A lone tryptophan sits in the middle of this site on the molybdenum-pterin-binding protein MopA from Pseudomonadota, on a helix that also carries a tyrosine and a pair of arginines. The binder was a helical miniprotein of 92 residues. All structures and outcomes here are a structural model's predictions, plausible but untested.

Target sequence: MTDAPNATTDELPWLRLRVMLGDGAYMGPGRADLLQGIAETGSIAAAGRRMSMSYRRAWLLVEALHQDFGSPMVTTAIGGRRGGGAQLTPLGEAVLQGYRQIVARCQTAAETEMQALAALRQNAV

Starting binder: SEEEAEEFEKLLTEEDKKEIGKVLSLHSIYVLKIKKLKKEGKFKEAEEAEKEFGKELLKFEPEYVFKAFRLFLDPKNVKFMKKVYEEALKNQ

This is the structural model for those sequences.
């Protein structure tokens, strides 16, 4: 499964999708980036900083993820070897993987249309 | 207010964040557990889980529990944590 592309100055057209799951629950690119950052850094604070997101905002997103999916998505452990001691639960990993798979399939399926849309821009700089 | 919470966050050290994170993690675990028990009609078990949560909160320096309240401005969460913590203090 391919990950969603990271934004760069030379990025080709890409999708930012929100998948609505009912009762206000959703998964989206900000939540996916936060989970990825936690997995890579072991720290909610560090993951938030990578996104220019305050520590408070990062925790509010983690809590929203717990509530939307009905079980912990992130755990903390005392004395973690990866800094702040945070990691994804099996549910958190599955949700992140599932979301990225949806985005990857949509990007593949709509590649021609996305390129056509990008081509309609003129004199972009 | 959101502005007050953002200003307060700027005063937090990395050690503060580490301890506050443990409090918030504990809160998340117990809120989900209690919600599930109530949905299943297990109200006595939900009450017991609330008391257990309070006892776990007493293991933290009060400073970090109060910092978590202040940082975490969702009224439902603050009201709940405050109730649980105050009951635990009374039964100490």
């Amino acid at each position: 499964m391919t990950d969603a592309p990271n934004a760069t100055t030379d990025e080709l057209p890409w999708l930012r999708l929100r998948v609505m799951l009912g009762d206000g629950a959703y998964m989206g690119p900000g939540r996916a980036d936060l989970l990825q950052g936690i997995a890579e850094t072991g720290s909610i604070a560090a993951a938030g900083r990578r996104m220019s997101m305050s520590y408070r905002r990062a925790w509010l997103l983690v809590e929203a993820l717990h509530q939307d999916f009905g079980s912990p998505m992130v755990t903390t452990a005392i004395g973690g070897r990866r800094g702040g001691g945070a990691q994804l639960t099996p549910l958190g990993e599955a949700v992140l993987q599932g979301y990225r798979q949806i985005v990857a399939r949509c990007q593949t399926a709509a590649e021609t249309e996305m390129q056509a849309l990008a081509a309609l821009r003129q004199n972009a700089v | 207010s959101e502005e007050e919470a953002e200003e307060f966050e700027k005063l937090l050290t990395e050690e503060d964040k580490k301890e506050i994170g443990k409090v918030l993690s504990l809160h998340s675990i117990y809120v989900l557990k209690i919600k599930k028990l109530k949905k299943e009609g297990k109200f006595k078990e939900a009450e017991e889980a609330e008391k257990e949560f309070g006892k776990e909160l007493l293991k933290f320096e009060p400073e970090y529990v109060f910092k978590a309240f202040r940082l975490f401005l969702d009224p439902k969460n603050v009201k709940f944590m405050k109730k649980v913590y105050e009951e635990a203090l009374k039964n100490q």

In the starting model, the binder's first helix lay against target S54, Y55 and R56. Its second helix ran from target R49 past Y55 and W59 to a patch around H66 and P72, while its fourth brought L71 against target Y55 and R56.

## Round 1: position 9

With E to I at position 9, the binder appeared in the model to bind less tightly than the starting design. E9, on the first helix, had hydrogen-bonded to target S54 and to the backbone of Y55 and R56. Isoleucine packed on Y55 and R56 but could make none of those bonds. Binder E6 picked up a bond to S54, evidently too little to compensate, and the substitution was dropped.

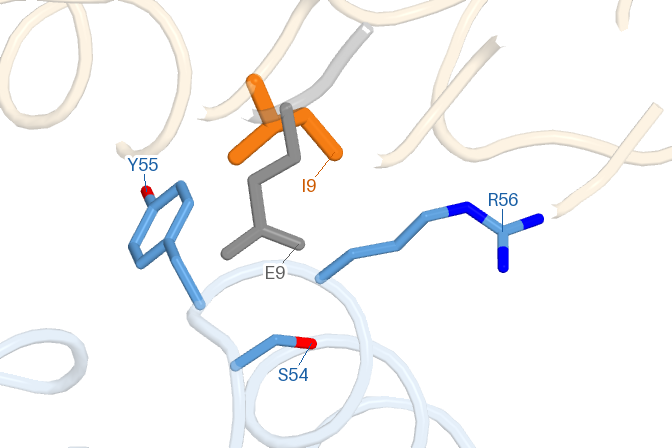
E to I at position 9 beside target S54, Y55 and R56, with the old side chain gray, the new one orange and target residues blue. Here and below, any dashes link polar atoms that lie close in one sampled model; the text counts only contacts that most of the models share.

## Round 2: positions 17 and 71

Per the model, K to I at position 17 with L to E at position 71 probably lowered affinity. I17 kept the lysine's contacts with target Y55 and removed a positive charge near R49. E71 gained a backbone hydrogen bond to target R56 but gave up the leucine's packing on Y55 and R56, and binder E2 lost its salt bridge to R56. The lost packing was a plausible cause, though either substitution could have contributed. Neither was kept.

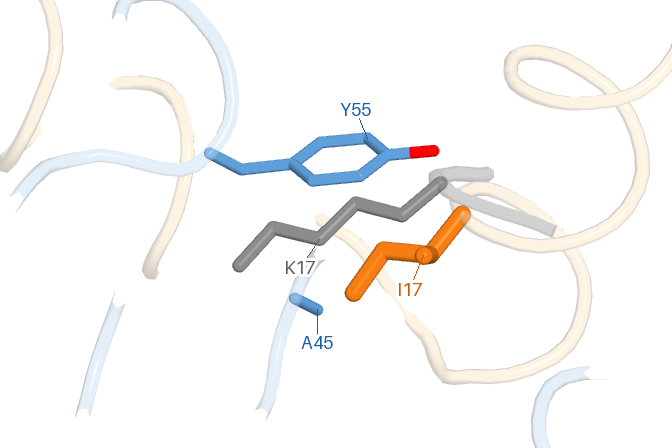
K to I at position 17, shown with target A45 and Y55.

## Round 3: position 72

Carrying F to K at position 72, the binder was predicted to bind like the starting design. The phenylalanine, on the fourth helix, had only grazed target L60, so there was probably little to lose. Lysine formed a hydrogen bond to target R56 through its backbone, with no evident benefit, and F72 stayed.

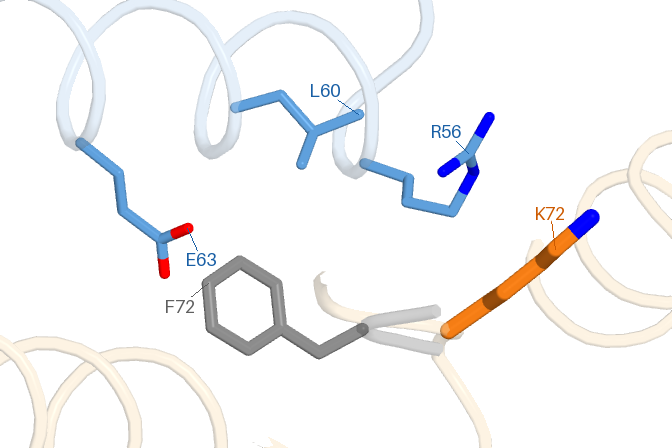
F to K at position 72, shown with target R56, L60 and E63.

## Round 4: positions 24 and 32

The computed affinity of the variant with L to F at position 24 and L to I at position 32 came out even with the starting design. F24 still packed on target W59 and also reached E63. I32 held target H66, S71 and P72 but lost G70. Both positions may have tolerated another sizeable hydrophobic residue, or a gain may have offset a loss. The pair was set aside.

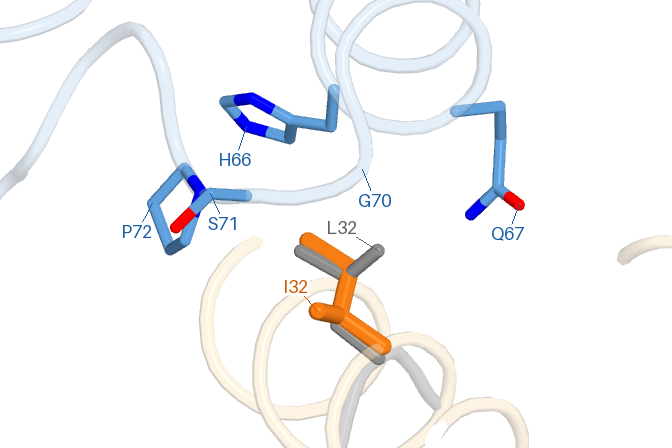
L to I at position 32, shown with target H66, Q67, G70, S71 and P72.

## Round 5: positions 2 and 32

For E to V at position 2 together with L to F at position 32, the computed outcome was positive for binding. V2 gave up the salt bridge to target R56 and hardly touched it. F32 kept the leucine's packing on target H66, G70, S71 and P72 and extended it to Q67. Broader coverage by the ring was the likelier explanation, but the pairing left the credit unassigned. This became the best design so far.

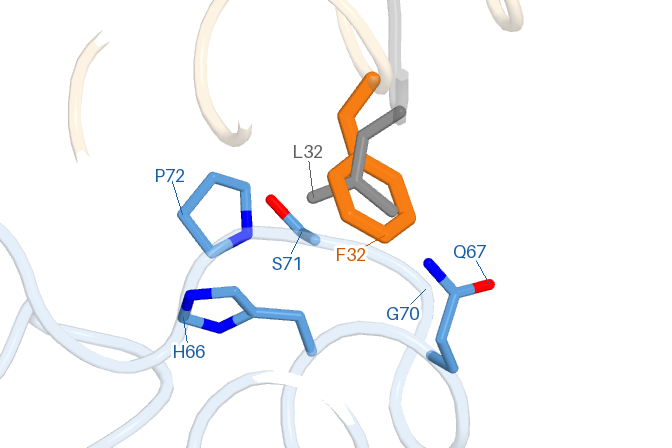
L to F at position 32, shown with target H66, Q67, G70, S71 and P72.

## Round 6: position 32

With F to M at position 32, the modelled binder appeared to bind less tightly than the best design so far. Methionine covered what leucine once had and missed target Q67, while binder A5 and E9 lost their packing on R56. This suggested that a flat, rigid ring suited the patch better than a flexible chain. F32 was retained.

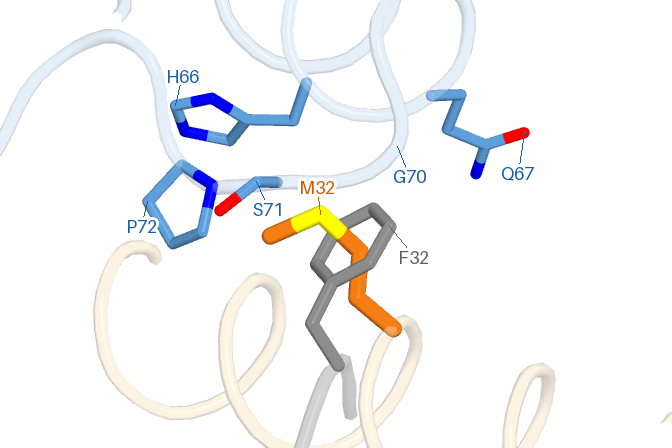
F to M at position 32, shown with target H66, Q67, G70, S71 and P72.

## Round 7: position 32

Per the model, F to S at position 32 probably lowered affinity by a wide margin. Serine hydrogen-bonded to the backbone of target G70 and touched P72, but left H66, Q67 and S71 uncovered. Set beside the smaller loss with methionine, this implied that the patch rewarded buried surface more than a polar bond. F32 stayed again.

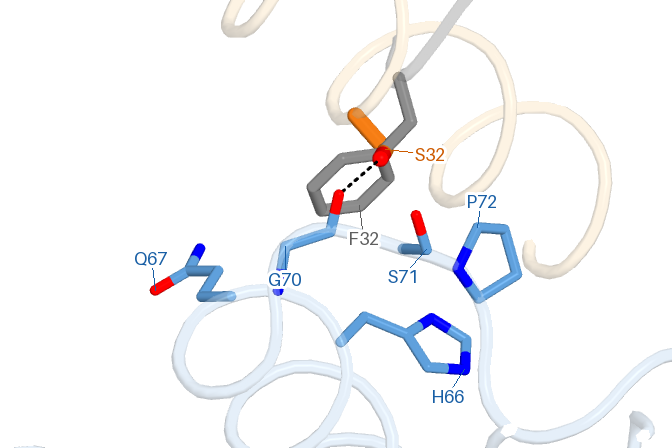
F to S at position 32, shown with target H66, Q67, G70, S71 and P72.

## Round 8: position 71

Carrying L to A at position 71, the binder was predicted to bind far worse than the best design so far. L71 had packed on target Y55 and R56 and bonded to R56 through its backbone, whereas alanine made no lasting contact. As round 2 had suggested, the tyrosine ring and the arginine's hydrocarbon stem seemed to need a hydrophobic partner long enough to reach them. The leucine was kept.

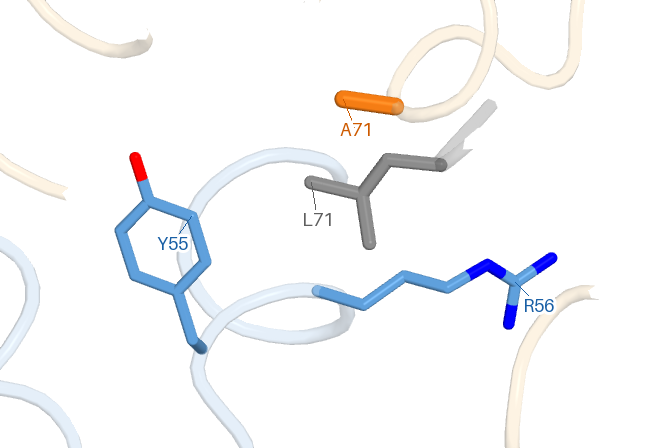
L to A at position 71, shown with target Y55 and R56.

## Round 9: positions 9 and 24

The predicted affinity of the variant with E to P at position 9 and L to A at position 24 came out far behind. The model could not place this binder reliably, so its contacts were unknown. Proline could not reproduce the bonds from E9 to the target backbone and may have bent the first helix, while alanine offered target W59 much less surface. Either could have been responsible, and both were discarded.

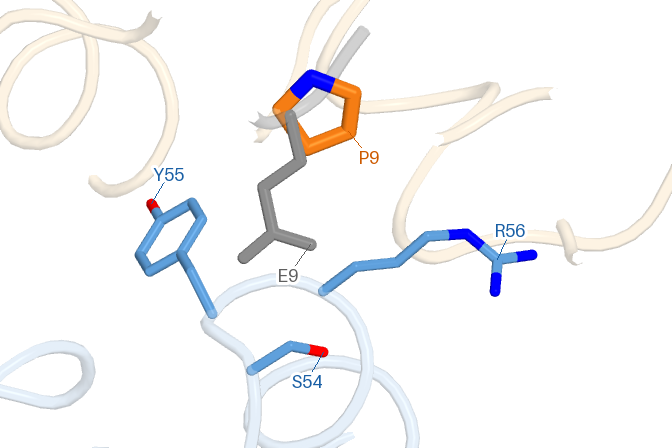
E to P at position 9, with the variant laid onto the earlier design's pose beside target S54, Y55 and R56.

## Round 10: positions 9 and 72

For E to R at position 9 with F to Y at position 72, the computed outcome was strongly negative for binding. Again no trustworthy pose emerged. F72 had only brushed target W59, which made the charge reversal the stronger suspect: it replaced an acceptor for the target's backbone amides with a positive group near R56. The tyrosine could not be cleared, and neither substitution went forward.

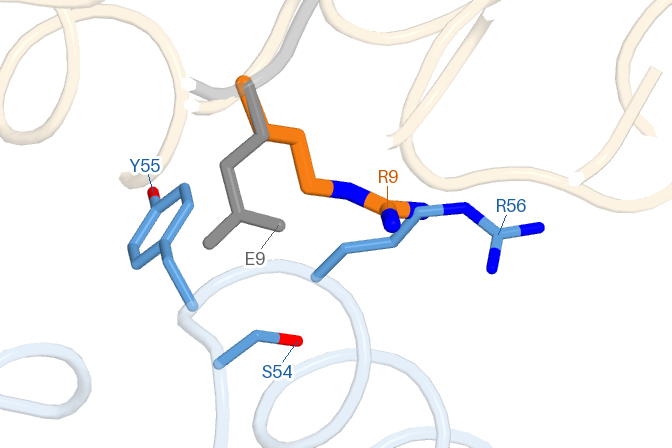
E to R at position 9, with the variant laid onto the earlier design's pose beside target S54, Y55 and R56.

## Round 11: positions 17 and 25

With K to I at position 17 and S to Q at position 25, the modelled binder appeared to bind much less tightly. I17 again kept its contacts with target Y55. Q25 traded the serine's bond to the backbone of target T76 for one to V74 and spread onto W59 and T75. Elsewhere, binder E14 lost its salt bridge to target R49, and F32 lost P72. The longer glutamine may have displaced the second helix, though I17 had now featured in two losses. The pair was dropped.

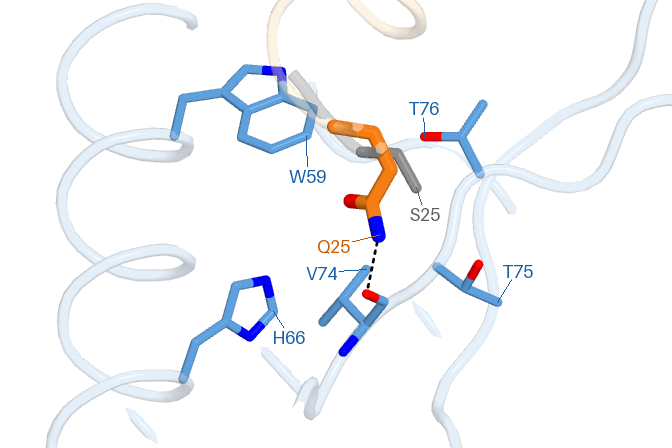
S to Q at position 25, shown with target W59, H66, V74, T75 and T76.

## Round 12: position 75

Per the model, P to N at position 75 probably boosted affinity. This binder loop position had made no stable contact, and asparagine only skimmed target L60, so its own contacts did not explain the gain. Nearby, binder F72 began to pack on target R56, while E9 stopped doing so. Removing the rigid proline may have let the loop and fourth helix settle. The variant became the best design so far.

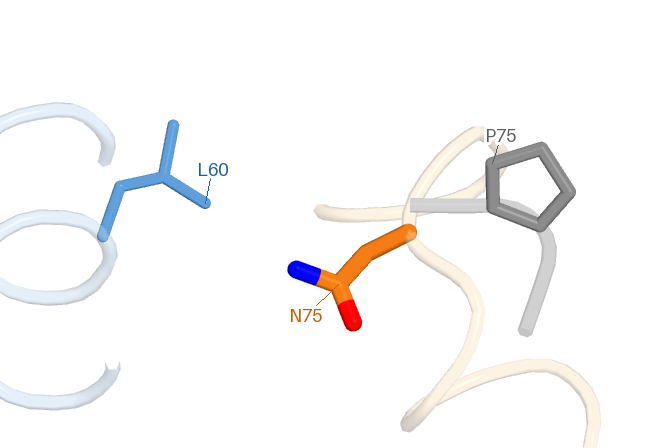
P to N at position 75, with the old binder laid onto the new pose beside target L60.

## Round 13: positions 14 and 22

Carrying E to A at position 14 and K to P at position 22, the binder was predicted to bind far worse than the best design so far. A14 lost the salt bridge to target R49. P22 packed on target G83, where lysine had merely grazed T76, I78 and G84, but a proline in mid-helix risked distorting the binder. Further along that helix, S28 lost its bond to target H66. The two causes could not be separated, and both substitutions were rejected.

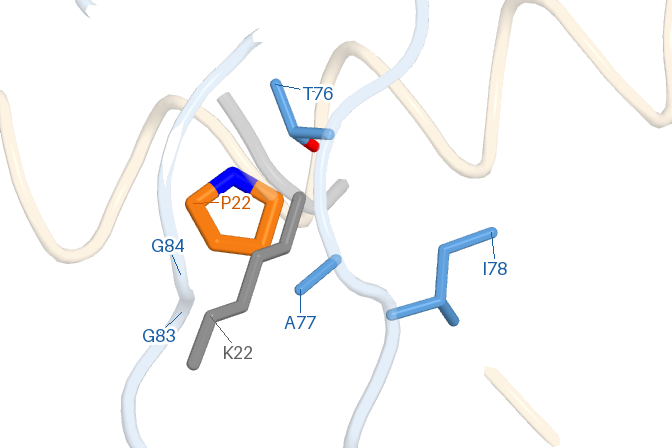
K to P at position 22, shown with target T76, A77, I78, G83 and G84.

## Round 14: position 18

The modelled affinity of the K to E variant at position 18 came out even with the best design so far. Lysine had scarcely touched target G83, and glutamate hydrogen-bonded to the backbone of G84. A bond at the rim, to a glycine-rich and probably mobile stretch, may have been worth little more than a bond to water. K18 remained.

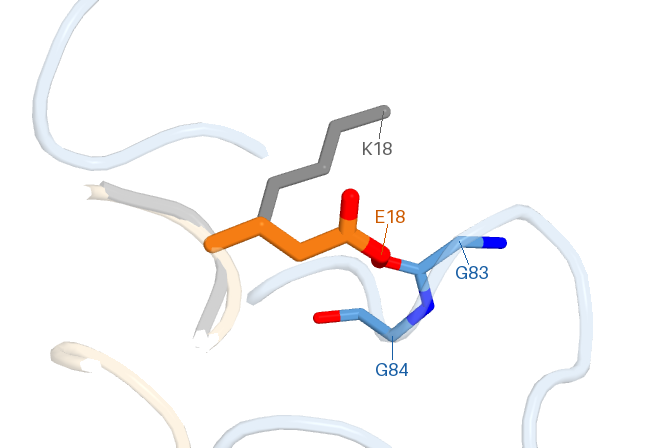
K to E at position 18, shown with target G83 and G84.

## Round 15: positions 9 and 21

For E to K at position 9 with G to S at position 21, the computed outcome was heavily negative for binding, and the pose was too uncertain to read. G21 had bonded to target Y55 through its backbone, and the serine's effect there was unknown. Lysine, like arginine, could not accept the hydrogen bonds that E9 had taken from the target backbone. Every variant lacking E9 had fared worse, which cast suspicion on the lysine. Neither was kept.

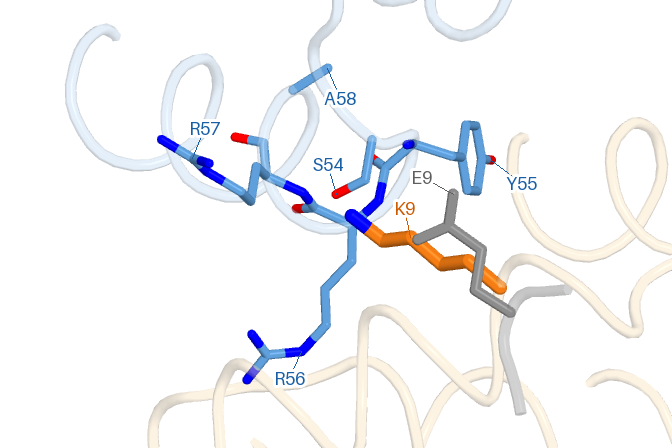
E to K at position 9, with the variant laid onto the earlier design's pose beside target S54, Y55, R56, R57 and A58.

## Round 16: position 24

With L to G at position 24, the modelled binder appeared to bind far less tightly. Leucine had packed on target W59, which glycine hardly reached, and glycine may also have loosened the helix. Phenylalanine here had been part of a neutral pair and alanine part of a large loss, so the tryptophan seemed to call for a bulky hydrophobic neighbour. L24 stayed.

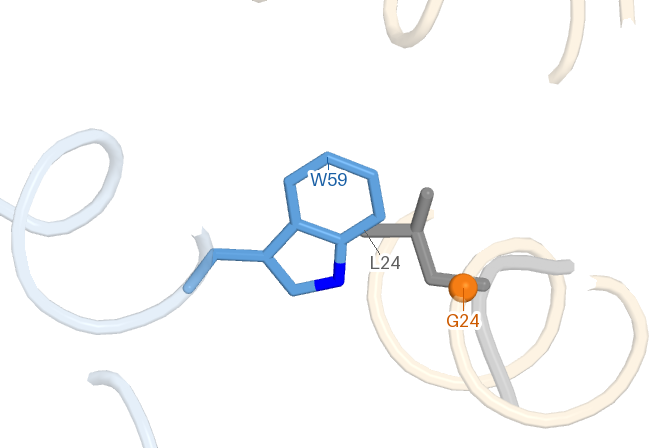
L to G at position 24, shown with target W59.

## Round 17: position 21

Per the model, G to D at position 21 probably raised affinity. Glycine had offered only a backbone bond to target Y55. Aspartate hydrogen-bonded to both Y55 and W59 and packed against them, and binder I20 also came to rest on Y55. The tyrosine hydroxyl and tryptophan NH are both donors, so a short acidic side chain plausibly satisfied them while filling the space left by glycine. This became the best design so far.

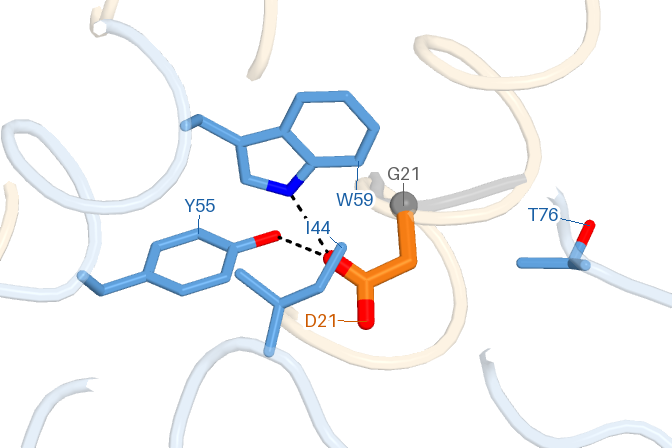
G to D at position 21, shown with target I44, Y55, W59 and T76.

## Round 18: position 5

Carrying A to V at position 5, the binder was predicted to bind like the best design so far. Valine packed on target R56 just as alanine had. Binder E9 regained its packing on R56 but lost that on S54, and E6 lost a salt bridge to target R57. The extra bulk apparently brought no net gain, and A5 was retained.

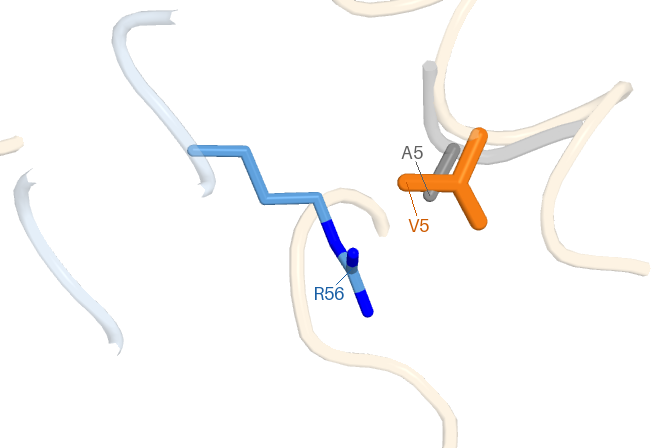
A to V at position 5, shown with target R56.

## Round 19: position 89

The predicted affinity of the L to K variant at position 89 came out even. Neither side chain, on the binder's fifth helix, made lasting contact with the target. Binder E6 again lost its bridge to target R57 and E9 again packed on R56, suggesting that these contacts shifted easily and mattered little. The substitution was not adopted.

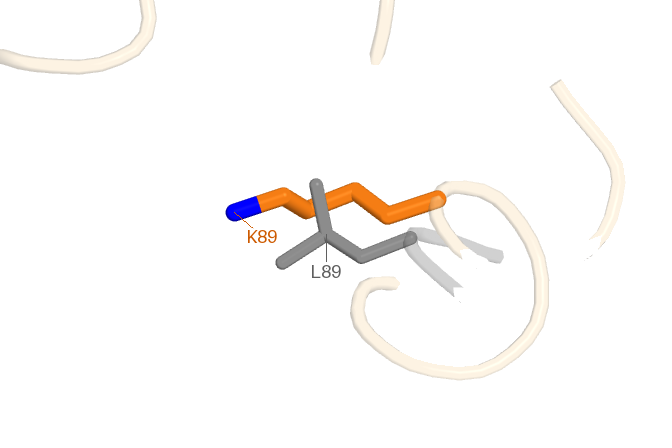
L to K at position 89, with no target residue close enough to be drawn.

## What the predictions favored

The best design overall came from round 17 and was predicted to bind far better than the start. It carried E to V at position 2, G to D at position 21, L to F at position 32 and P to N at position 75.

Final binder: SVEEAEEFEKLLTEEDKKEIDKVLSLHSIYVFKIKKLKKEGKFKEAEEAEKEFGKELLKFEPEYVFKAFRLFLDNKNVKFMKKVYEEALKNQ

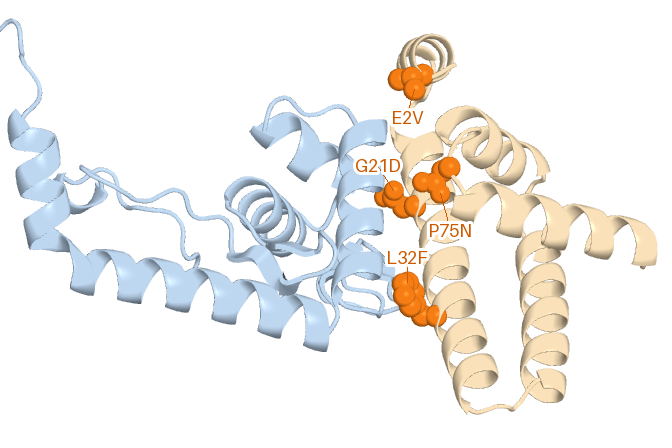
The final complex, with the target pale blue, the binder pale orange and the side chains that differ from the start as orange spheres.

Around target Y55, R56 and W59, the predictions favored acidic side chains placed to accept hydrogen bonds, flanked by hydrophobic bulk. Binder E9 met the backbone of Y55 and R56, and D21 joined the side chains of Y55 and W59. L24 covered W59, and L71 lay against Y55 and R56. At the target patch from H66 to P72, an aromatic ring at position 32 did better than methionine and much better than serine.

The confidently modelled final interface also had salt bridges from binder E14 to target R49 and from D74 to R56. Binder S25 bonded to target T75 and T76, and S28 to E63 and H66. None of these was tested alone. The binder's loop did better with asparagine than proline at position 75, while the single substitutions at positions 5, 18, 72 and 89 made little difference.

The predictions argued against replacing E9 or putting small side chains at positions 24, 32 and 71. With less certainty, because they came in pairs, they also disfavored prolines at helical positions 9 and 22, isoleucine at 17, glutamine at 25 and the loss of E14.